Q: What is the target, and where does the binder sit?

A: It is a DUF1775 domain-containing protein from Colwellia. An 81-residue minibinder lies against a helix near its C-terminus, the neighbouring strands and an N-terminal loop. All structures and binding changes here are computed predictions, not observations.

Q: The target sequence is: MRSILKTTLLTSSCLITAAAQAHVGIVAGPHFSNTTSIVELSIPHGCTDEVSGAEDTIRIVAKVPSSITSVHAIDAVFGQATAVEADQGYNEITWVKTAGTERDSDTQYYTVSFRGKLPDAIFSTVFIPVTQYCLNDNDQEISVSWDTETGNHDHGSSGTANPAPSLMVMPARAPGWNQYTTGADQHLHDMSIFDDAEIVWWNDEAYSSNSVTQALIEAEGKLTLSEIHDNASFWVKY

The starting binder, our first parent sequence, is: LTESRKASLREAVKKATAREYGEDAADATDNMNWRFDADEAAEIIDVYAYIPGGDPYDPDQSYHYRFDYDIVMGLHAARHR

A model of the two together, with the target as the first chain:
């Protein structure tokens, strides 16, 4: 009789086995305003060639916007970074695959990194366009450009074929309560930028990624906070 | 903890139990005994829903959830402003 309480639910495993990440992206934040950070780009697969199929990556080019300053390339396991080159509002970094390590097919996940100082522009989105190069079976260079900038108002709109990697610049934080404001054109549509917080509070609405805290929000009769409008003042507990 | 805060915490535990163990388990909490261990210095409140005559600290006899003390107190105060 006493051991019956927790006889449940072995089953709810929904298998999500396909491509957890099909897109070139930026690995893990938070990325803090006005700090020197290491920014890591993820390359989850190679290029798809219409004739020869999935091909391995041989070169990666990132365009780091000039709003990120003091940019230094970091050599990767993938290969060495070449010199940083300033070009029309970008600092361009190229990683070249180590000679003799080419693969016959697209089997590898790669990461490449750089160090830079993030802009003093909290809640801004920074896009870092990436061009990925592969070599097809005829020794022809093919590429994919991950350079489309997705609007903040398109929550999960999937019309973007090759979105540019992006990061959100986050404000400084202290343990406990922090008060933040959004500026005149800063509408926060995605509360997941606060998934590492205990709670976000605006007006009579609250958000938490913690399911127990979310249950408390609901038990108190509060609406779930899904967005923060421009010119708003709100609180976050870390 | 006031009786109003305890009522909110019981409802929160019921909702959390439903999510983790299902609705039958959550419904069972309506007939359980309750224990609230608040520790302001550690900033936690532990809440236990346990079978009548049972031990709240035995995980086979209870549902247990931990809440942030300051959030519990802040959320409740905001509701009643």
């Amino acid at each position: 009789m006493r051991s019956i309480l927790k006889t449940t639910l072995l089953t709810s495993s929904c298998l999500i086995t396909a491509a957890a990440q099909a897109h070139v992206g930026i690995v893990a934040g938070p990325h803090f305003s006005n700090t020197t950070s290491i920014v890591e780009l993820s390359i989850p697969h190679g290029c798809t060639d219409e004739v020869s199929g999935a091909e391995d990556t041989i070169r990666i080019v990132a365009k780091v916007p000039s709003s990120i300053t003091s940019v230094h390339a970091i050599d990767a396991v993938f290969g060495q970074a070449t010199a940083v080159e300033a070009d029309q509002g970008y600092n361009e970094i190229t990683w070249v695959k180590t000679a003799g390590t080419e693969r016959d097919s697209d089997t590898q996940y790669y990461t490449v990194s750089f160090r830079g100082k993030l802009p003093d522009a909290i809640f801004s989105t920074v896009f870092i366009p990436v061009t990925q190069y592969c070599l097809n079976d005829n020794d022809q260079e093919i590429s994919v450009s991950w350079d489309t900038e997705t609007g903040n108002h398109d929550h999960g709109s999937s019309g973007t074929a090759n979105p540019a990697p992006s990061l959100m610049v986050m404000p400084a934080r202290a343990p406990g309560w922090n008060q933040y404001t959004t500026g005149a054109d800063q509408h926060l549509h995605d509360m997941s930028i606060f998934d590492d917080a205990e709670i976000v509070w605006w007006n009579d609405e609250a958000y938490s990624s913690n399911s127990v805290t979310q249950a408390l929000i609901e038990a108190e009769g509060k609406l779930t906070l899904s967005e923060i409008h421009d010119n708003a003042s709100f609180w976050v507990k870390y | 903890l006031t009786e109003s805060r305890k009522a909110s915490l019981r409802e929160a535990v019921k909702k959390a139990t439903a999510r983790e163990y299902g609705e039958d388990a959550a419904d069972a909490t309506d007939n359980m005994n309750w224990r609230f261990d608040a520790d302001e210095a550690a900033e936690i409140i532990d809440v236990y829903a346990y079978i009548p005559g049972g031990d709240p600290y035995d995980p086979d006899q209870s549902y247990h959830y931990r809440f942030d003390y300051d959030i519990v107190m802040g959320l409740h105060a905001a509701r009643h402003r």

With S62D and V72F, would you call the binder stronger or weaker?

A: Stronger, as predicted, so this becomes the parent sequence. F72 keeps valine's contact with target L216 and also reaches E220. Binder position 62 loses its backbone hydrogen bond to target K6, as does P59. The added packing may outweigh those losses, but neither replacement is tested alone.

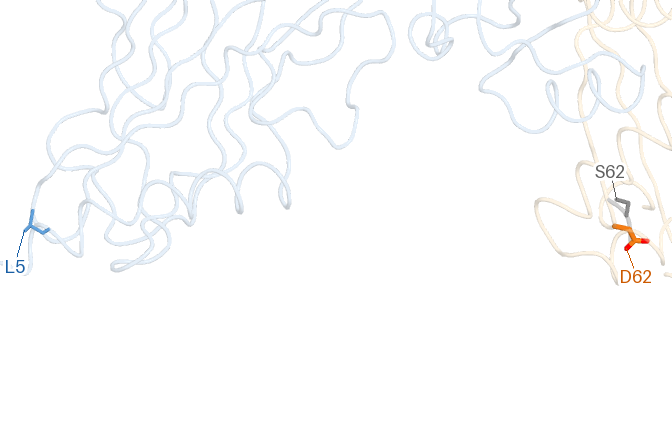
S62D near target L5, with the old side chain gray, the new one orange and target residues blue. These views use one predicted model apiece and draw its polar contacts as dashes; the text goes by what most predictions agree on, which may be fewer bonds.

Q: Following D70R, how does the binder compare with the parent sequence?

A: It is predicted to bind far worse. Binder D70 hydrogen-bonds to target W177 and forms a salt bridge with K237. Arginine would put a positive charge beside that lysine, which may explain why no reliable complex emerges.

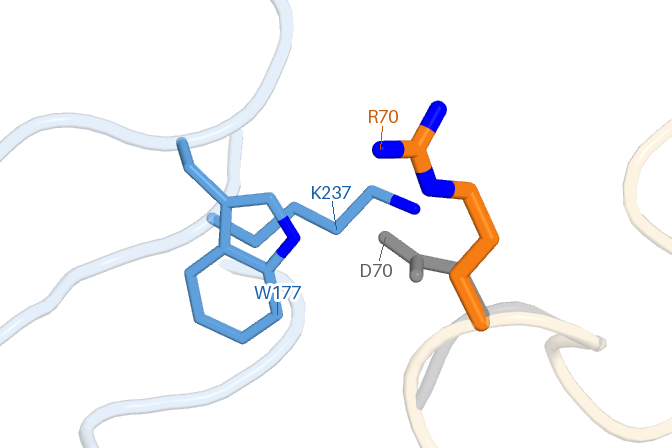
D70R with target W177 and K237.

Q: With K15N, is binding tightened or loosened?

A: Seemingly neither, in the model, so the parent sequence stays. Binder K15 rests against target E218 and A219, whereas asparagine touches A215 and hydrogen-bonds to its backbone. Binder R19 loses its bond to target S211, perhaps making an even trade.

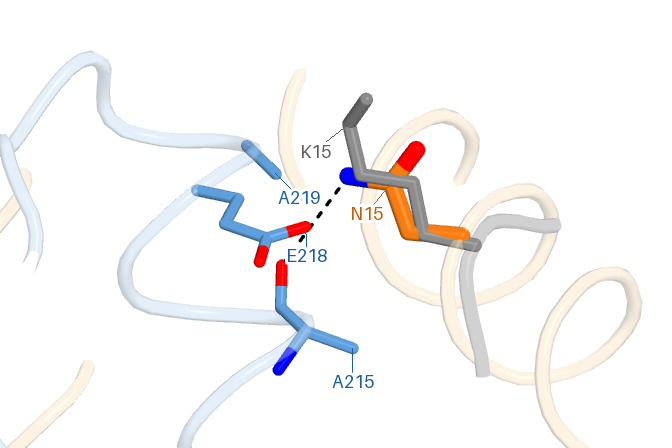
K15N with target A215, E218 and A219.

Q: What does F67W do to affinity?

A: Predicted affinity falls sharply. Like binder F67, tryptophan contacts target V212 and L216, and it even adds a hydrogen bond to the V212 backbone. The contacts don't explain the loss, though the larger ring may fit poorly.

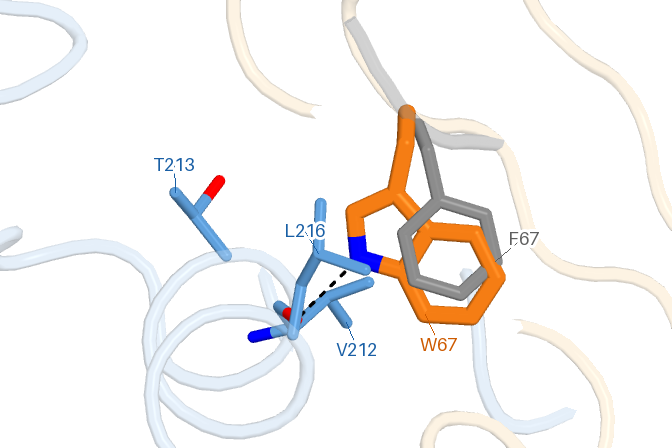
F67W with target V212, T213 and L216.

Q: Would swapping the parent sequence for the F67M variant improve our hit?

A: No, it is a large predicted setback. Methionine keeps target L216 but loses V212. The binder's first helix gains contacts around target S211 and V212 while giving up others at E218, A219 and E220. A flexible chain apparently cannot stand in for the ring.

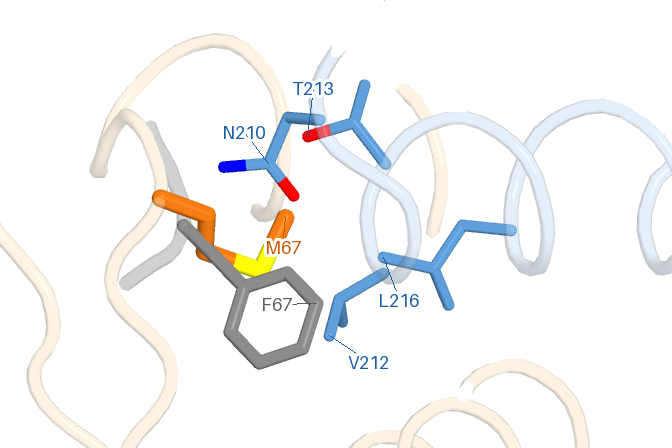
F67M with target V212, T213 and L216.

Q: Do the binder replacements L9F and D70P tend to improve or spoil binding?

A: They spoil it badly in the prediction, leaving no trustworthy placement. Binder L9 only grazes target L216. Proline removes the carboxylate that engages target W177 and K237 and could distort the binder's helix, though either replacement may contribute.

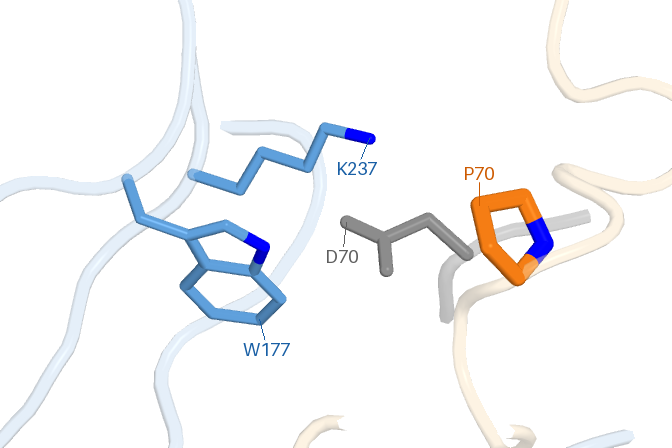
D70P with target W177 and K237.

Q: Would H76G make a stronger or weaker binder?

A: Much weaker, by the model, with no dependable bound structure. Binder H76 lies against target E220 and hydrogen-bonds to it. Glycine has no side chain to do either, and may also loosen the helix.

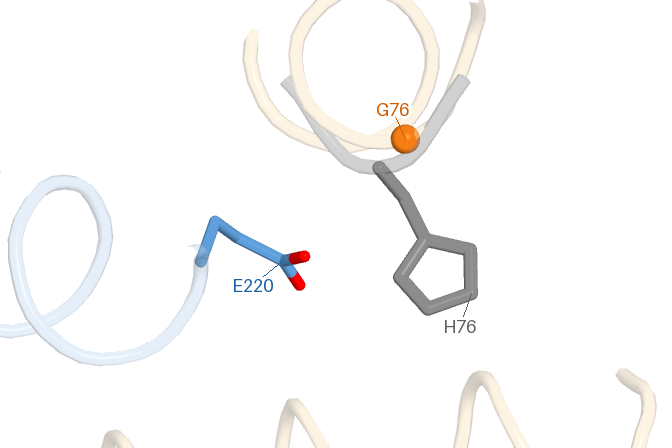
H76G with target E220.

Q: How does A78S compare with the parent sequence?

A: Its computed binding is far worse, and its placement is uncertain. The methyl group of binder A78 sits against target W201, and a polar hydroxyl presumably suits that aromatic surface less well.

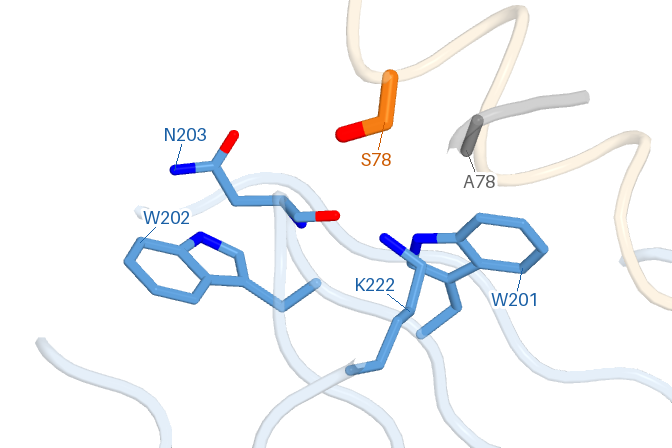
A78S with target W201 and K222.

Q: Do E11V and R19V tighten or loosen binding?

A: They loosen it, by the look of the prediction. Binder position 11 still touches target A219, but position 19 loses its salt bridge to target E218 and its hydrogen bond to the S211 backbone. That makes R19V the likelier cause, without isolating it.

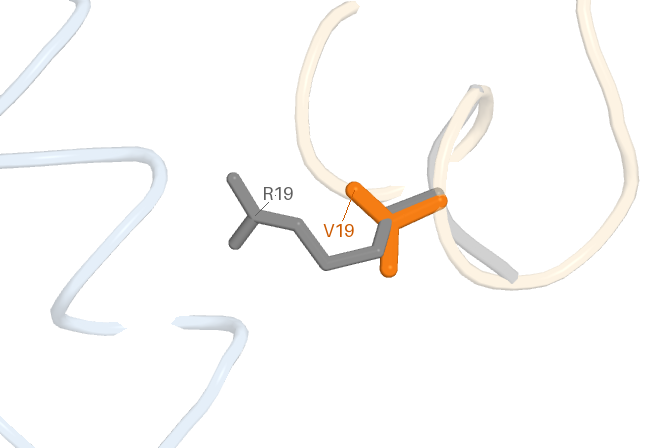
R19V, with no target residue near enough to draw.

Q: How does A78E affect affinity?

A: Modelled affinity drops steeply, and no convincing complex forms. A long, charged side chain replaces the methyl against target W201. Together with the serine result, this suggests a spot for something small and nonpolar.

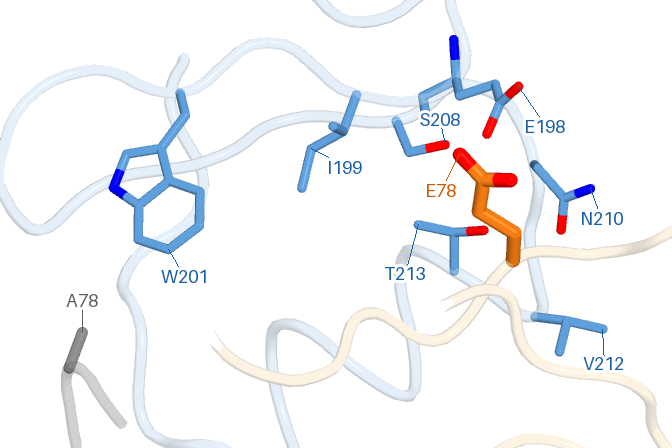
A78E with target E198, I199 and W201.

Q: Would the variant with E11K and K15I be an improvement?

A: No, it is predicted to be a lateral change, and it isn't carried forward. Binder K11 still meets target A219, while I15 keeps target E218 and A219 and adds A215. Binder F72 loses touch with target E220. Positions 11 and 15 seem tolerant of different chemistry.

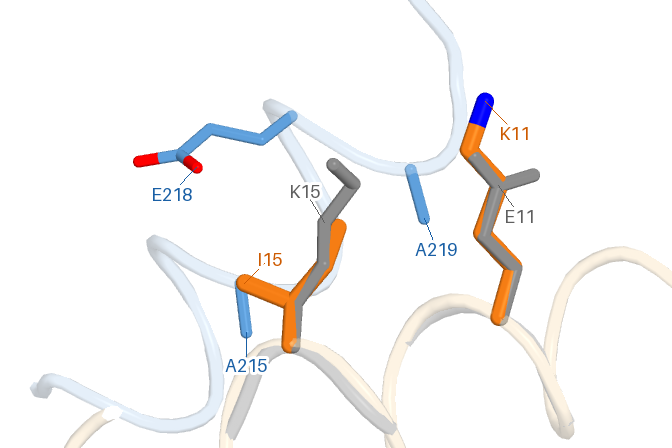
K15I and E11K with target A215, E218 and A219.

Q: Do L9W and F67W in the binder improve or spoil binding?

A: They are expected to spoil it severely, and the binder's position is unresolved. Both enlarge side chains that lie by target L216. F67W already does great harm alone, so the part played by L9W is unclear.

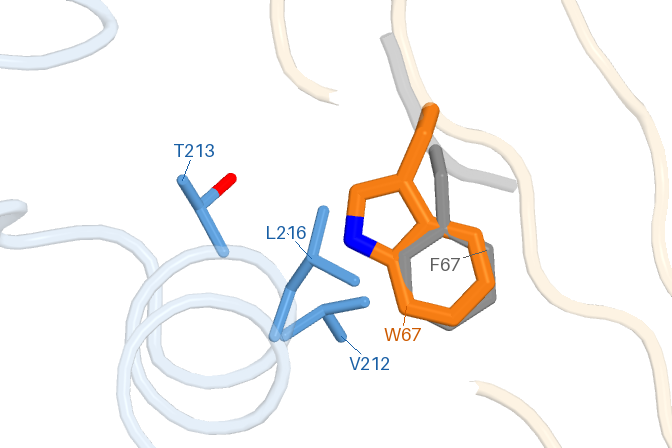
F67W with target V212, T213 and L216.

Q: Is a binder carrying L9A and R79V stronger or weaker?

A: Far weaker, as modelled, with no credible docking. Binder R79 forms a salt bridge with target E220 and a hydrogen bond to the A219 backbone, and valine's side chain can make neither. Shortening binder L9 might also disturb the fold.

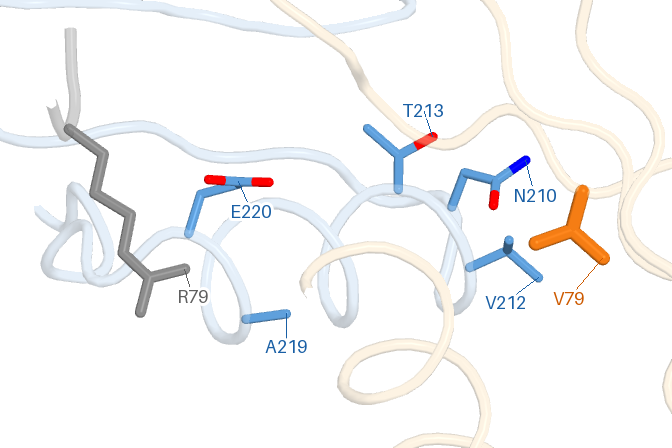
R79V with target A219 and E220.

Q: Following A12L and D68V, how does binding compare?

A: It is predicted to be much worse, and the new contacts can't be assigned. Leucine may crowd the place where binder A12 meets target L216, while valine removes the salt bridge from binder D68 to target K237. Either could be responsible.

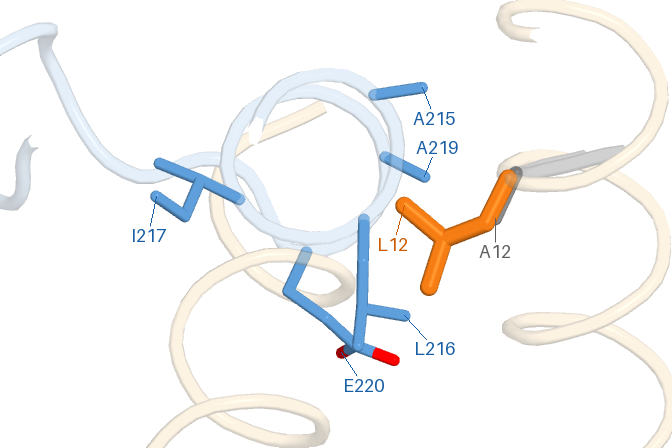
A12L with target A215, L216 and A219.

Q: With R19S and Y65E, is binding tightened or loosened?

A: Greatly loosened, according to the model, which settles on no clear arrangement. Serine cannot replace binder R19's salt bridge to target E218, and glutamate puts a charge where binder Y65 covers the nonpolar target V212. Their effects can't be separated.

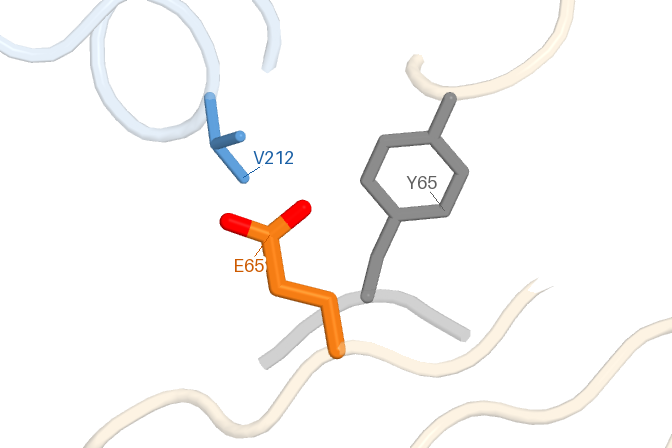
Y65E with target V212.

Q: What is the effect of F67Y on affinity?

A: Computed affinity decreases greatly. Tyrosine retains the contacts with target V212 and L216, and only binder L75's contact with target K222 disappears. That hardly explains so large a drop, although burying a hydroxyl could be costly.

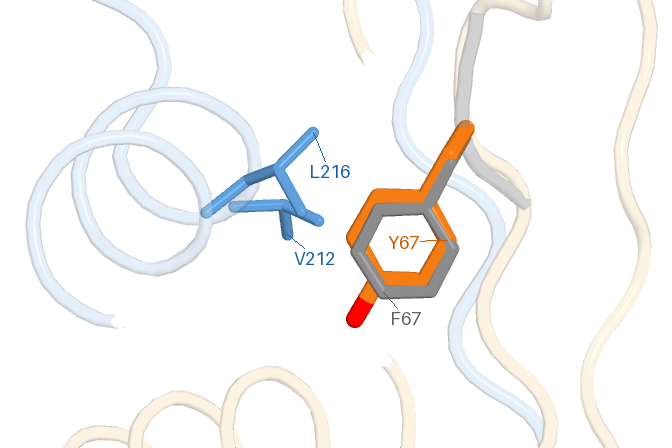
F67Y with target V212 and L216.

Q: Would adopting G74W and L75F improve our hit?

A: No, the prediction is a major setback. Binder G74 scarcely reaches target W201, whereas tryptophan contacts W177, W201 and W235. F75 keeps leucine's partners and adds target I199. However, binder F72 and H76 stop packing against target E220, and R79 loses its bond to target A219. The bulk may shift the helix.

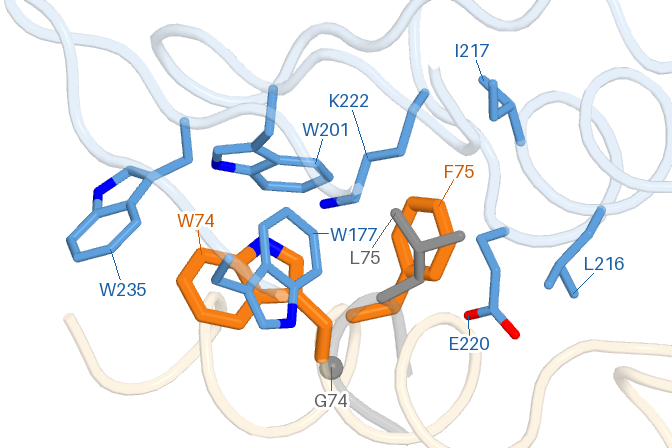
L75F and G74W with target W177, W201, L216, E220 and W235.

Q: Does G74A tend to improve or spoil binding?

A: It improves predicted binding and becomes the parent sequence. Alanine rests on target W201, which glycine only brushes. Its methyl probably fills a small gap, and alanine also favors a helix more than glycine does.

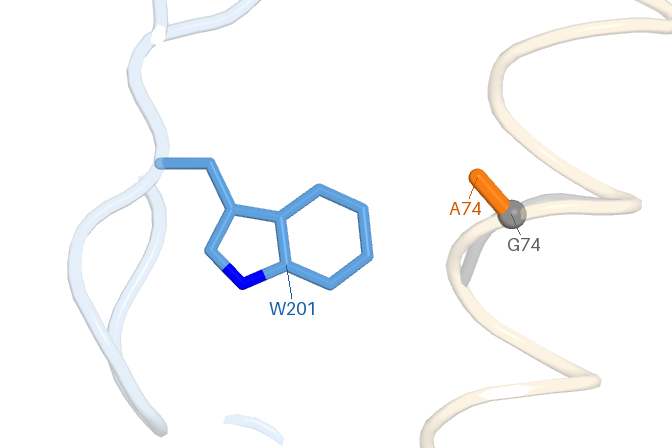
G74A with target W201.

Q: Which design is best overall?

A: The one carrying S62D, V72F and G74A, predicted to bind far better than the start: LTESRKASLREAVKKATAREYGEDAADATDNMNWRFDADEAAEIIDVYAYIPGGDPYDPDQDYHYRFDYDIFMALHAARHR

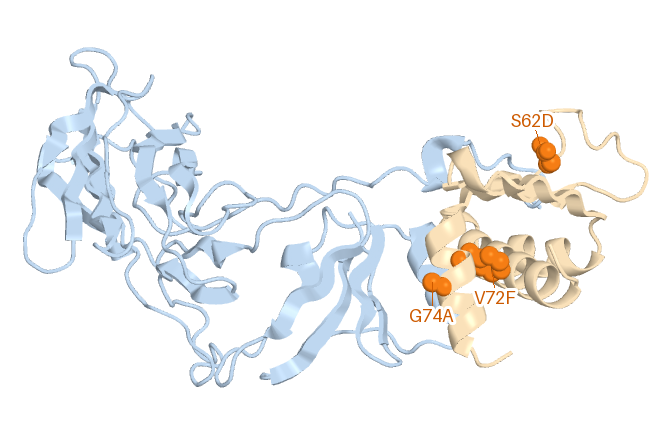
The final complex, with the target pale blue, the binder pale orange and the side chains from S62D, V72F and G74A as orange spheres.

Q: What does this target want from a binder?

A: The predictions favor a closely fitted nonpolar centre. Binder position 67 wants phenylalanine over target V212 and L216, with binder F72 and L75 also covering L216. Alanines at 74 and 78 suit target W201.

Around that centre, they favor complementary polar groups: binder D70 for target W177 and K237, and binder H76 for target E220. The salt bridges from binder R19, D68 and R79 to target E218, K237 and E220, respectively, also look worth keeping, though that evidence comes from paired replacements. Binder positions 11 and 15 allow more freedom.

They argue against a positive charge at 70, glycine at 76, polar side chains at 78, enlarging 74 and 75 together with aromatics, and even close relatives of phenylalanine at 67.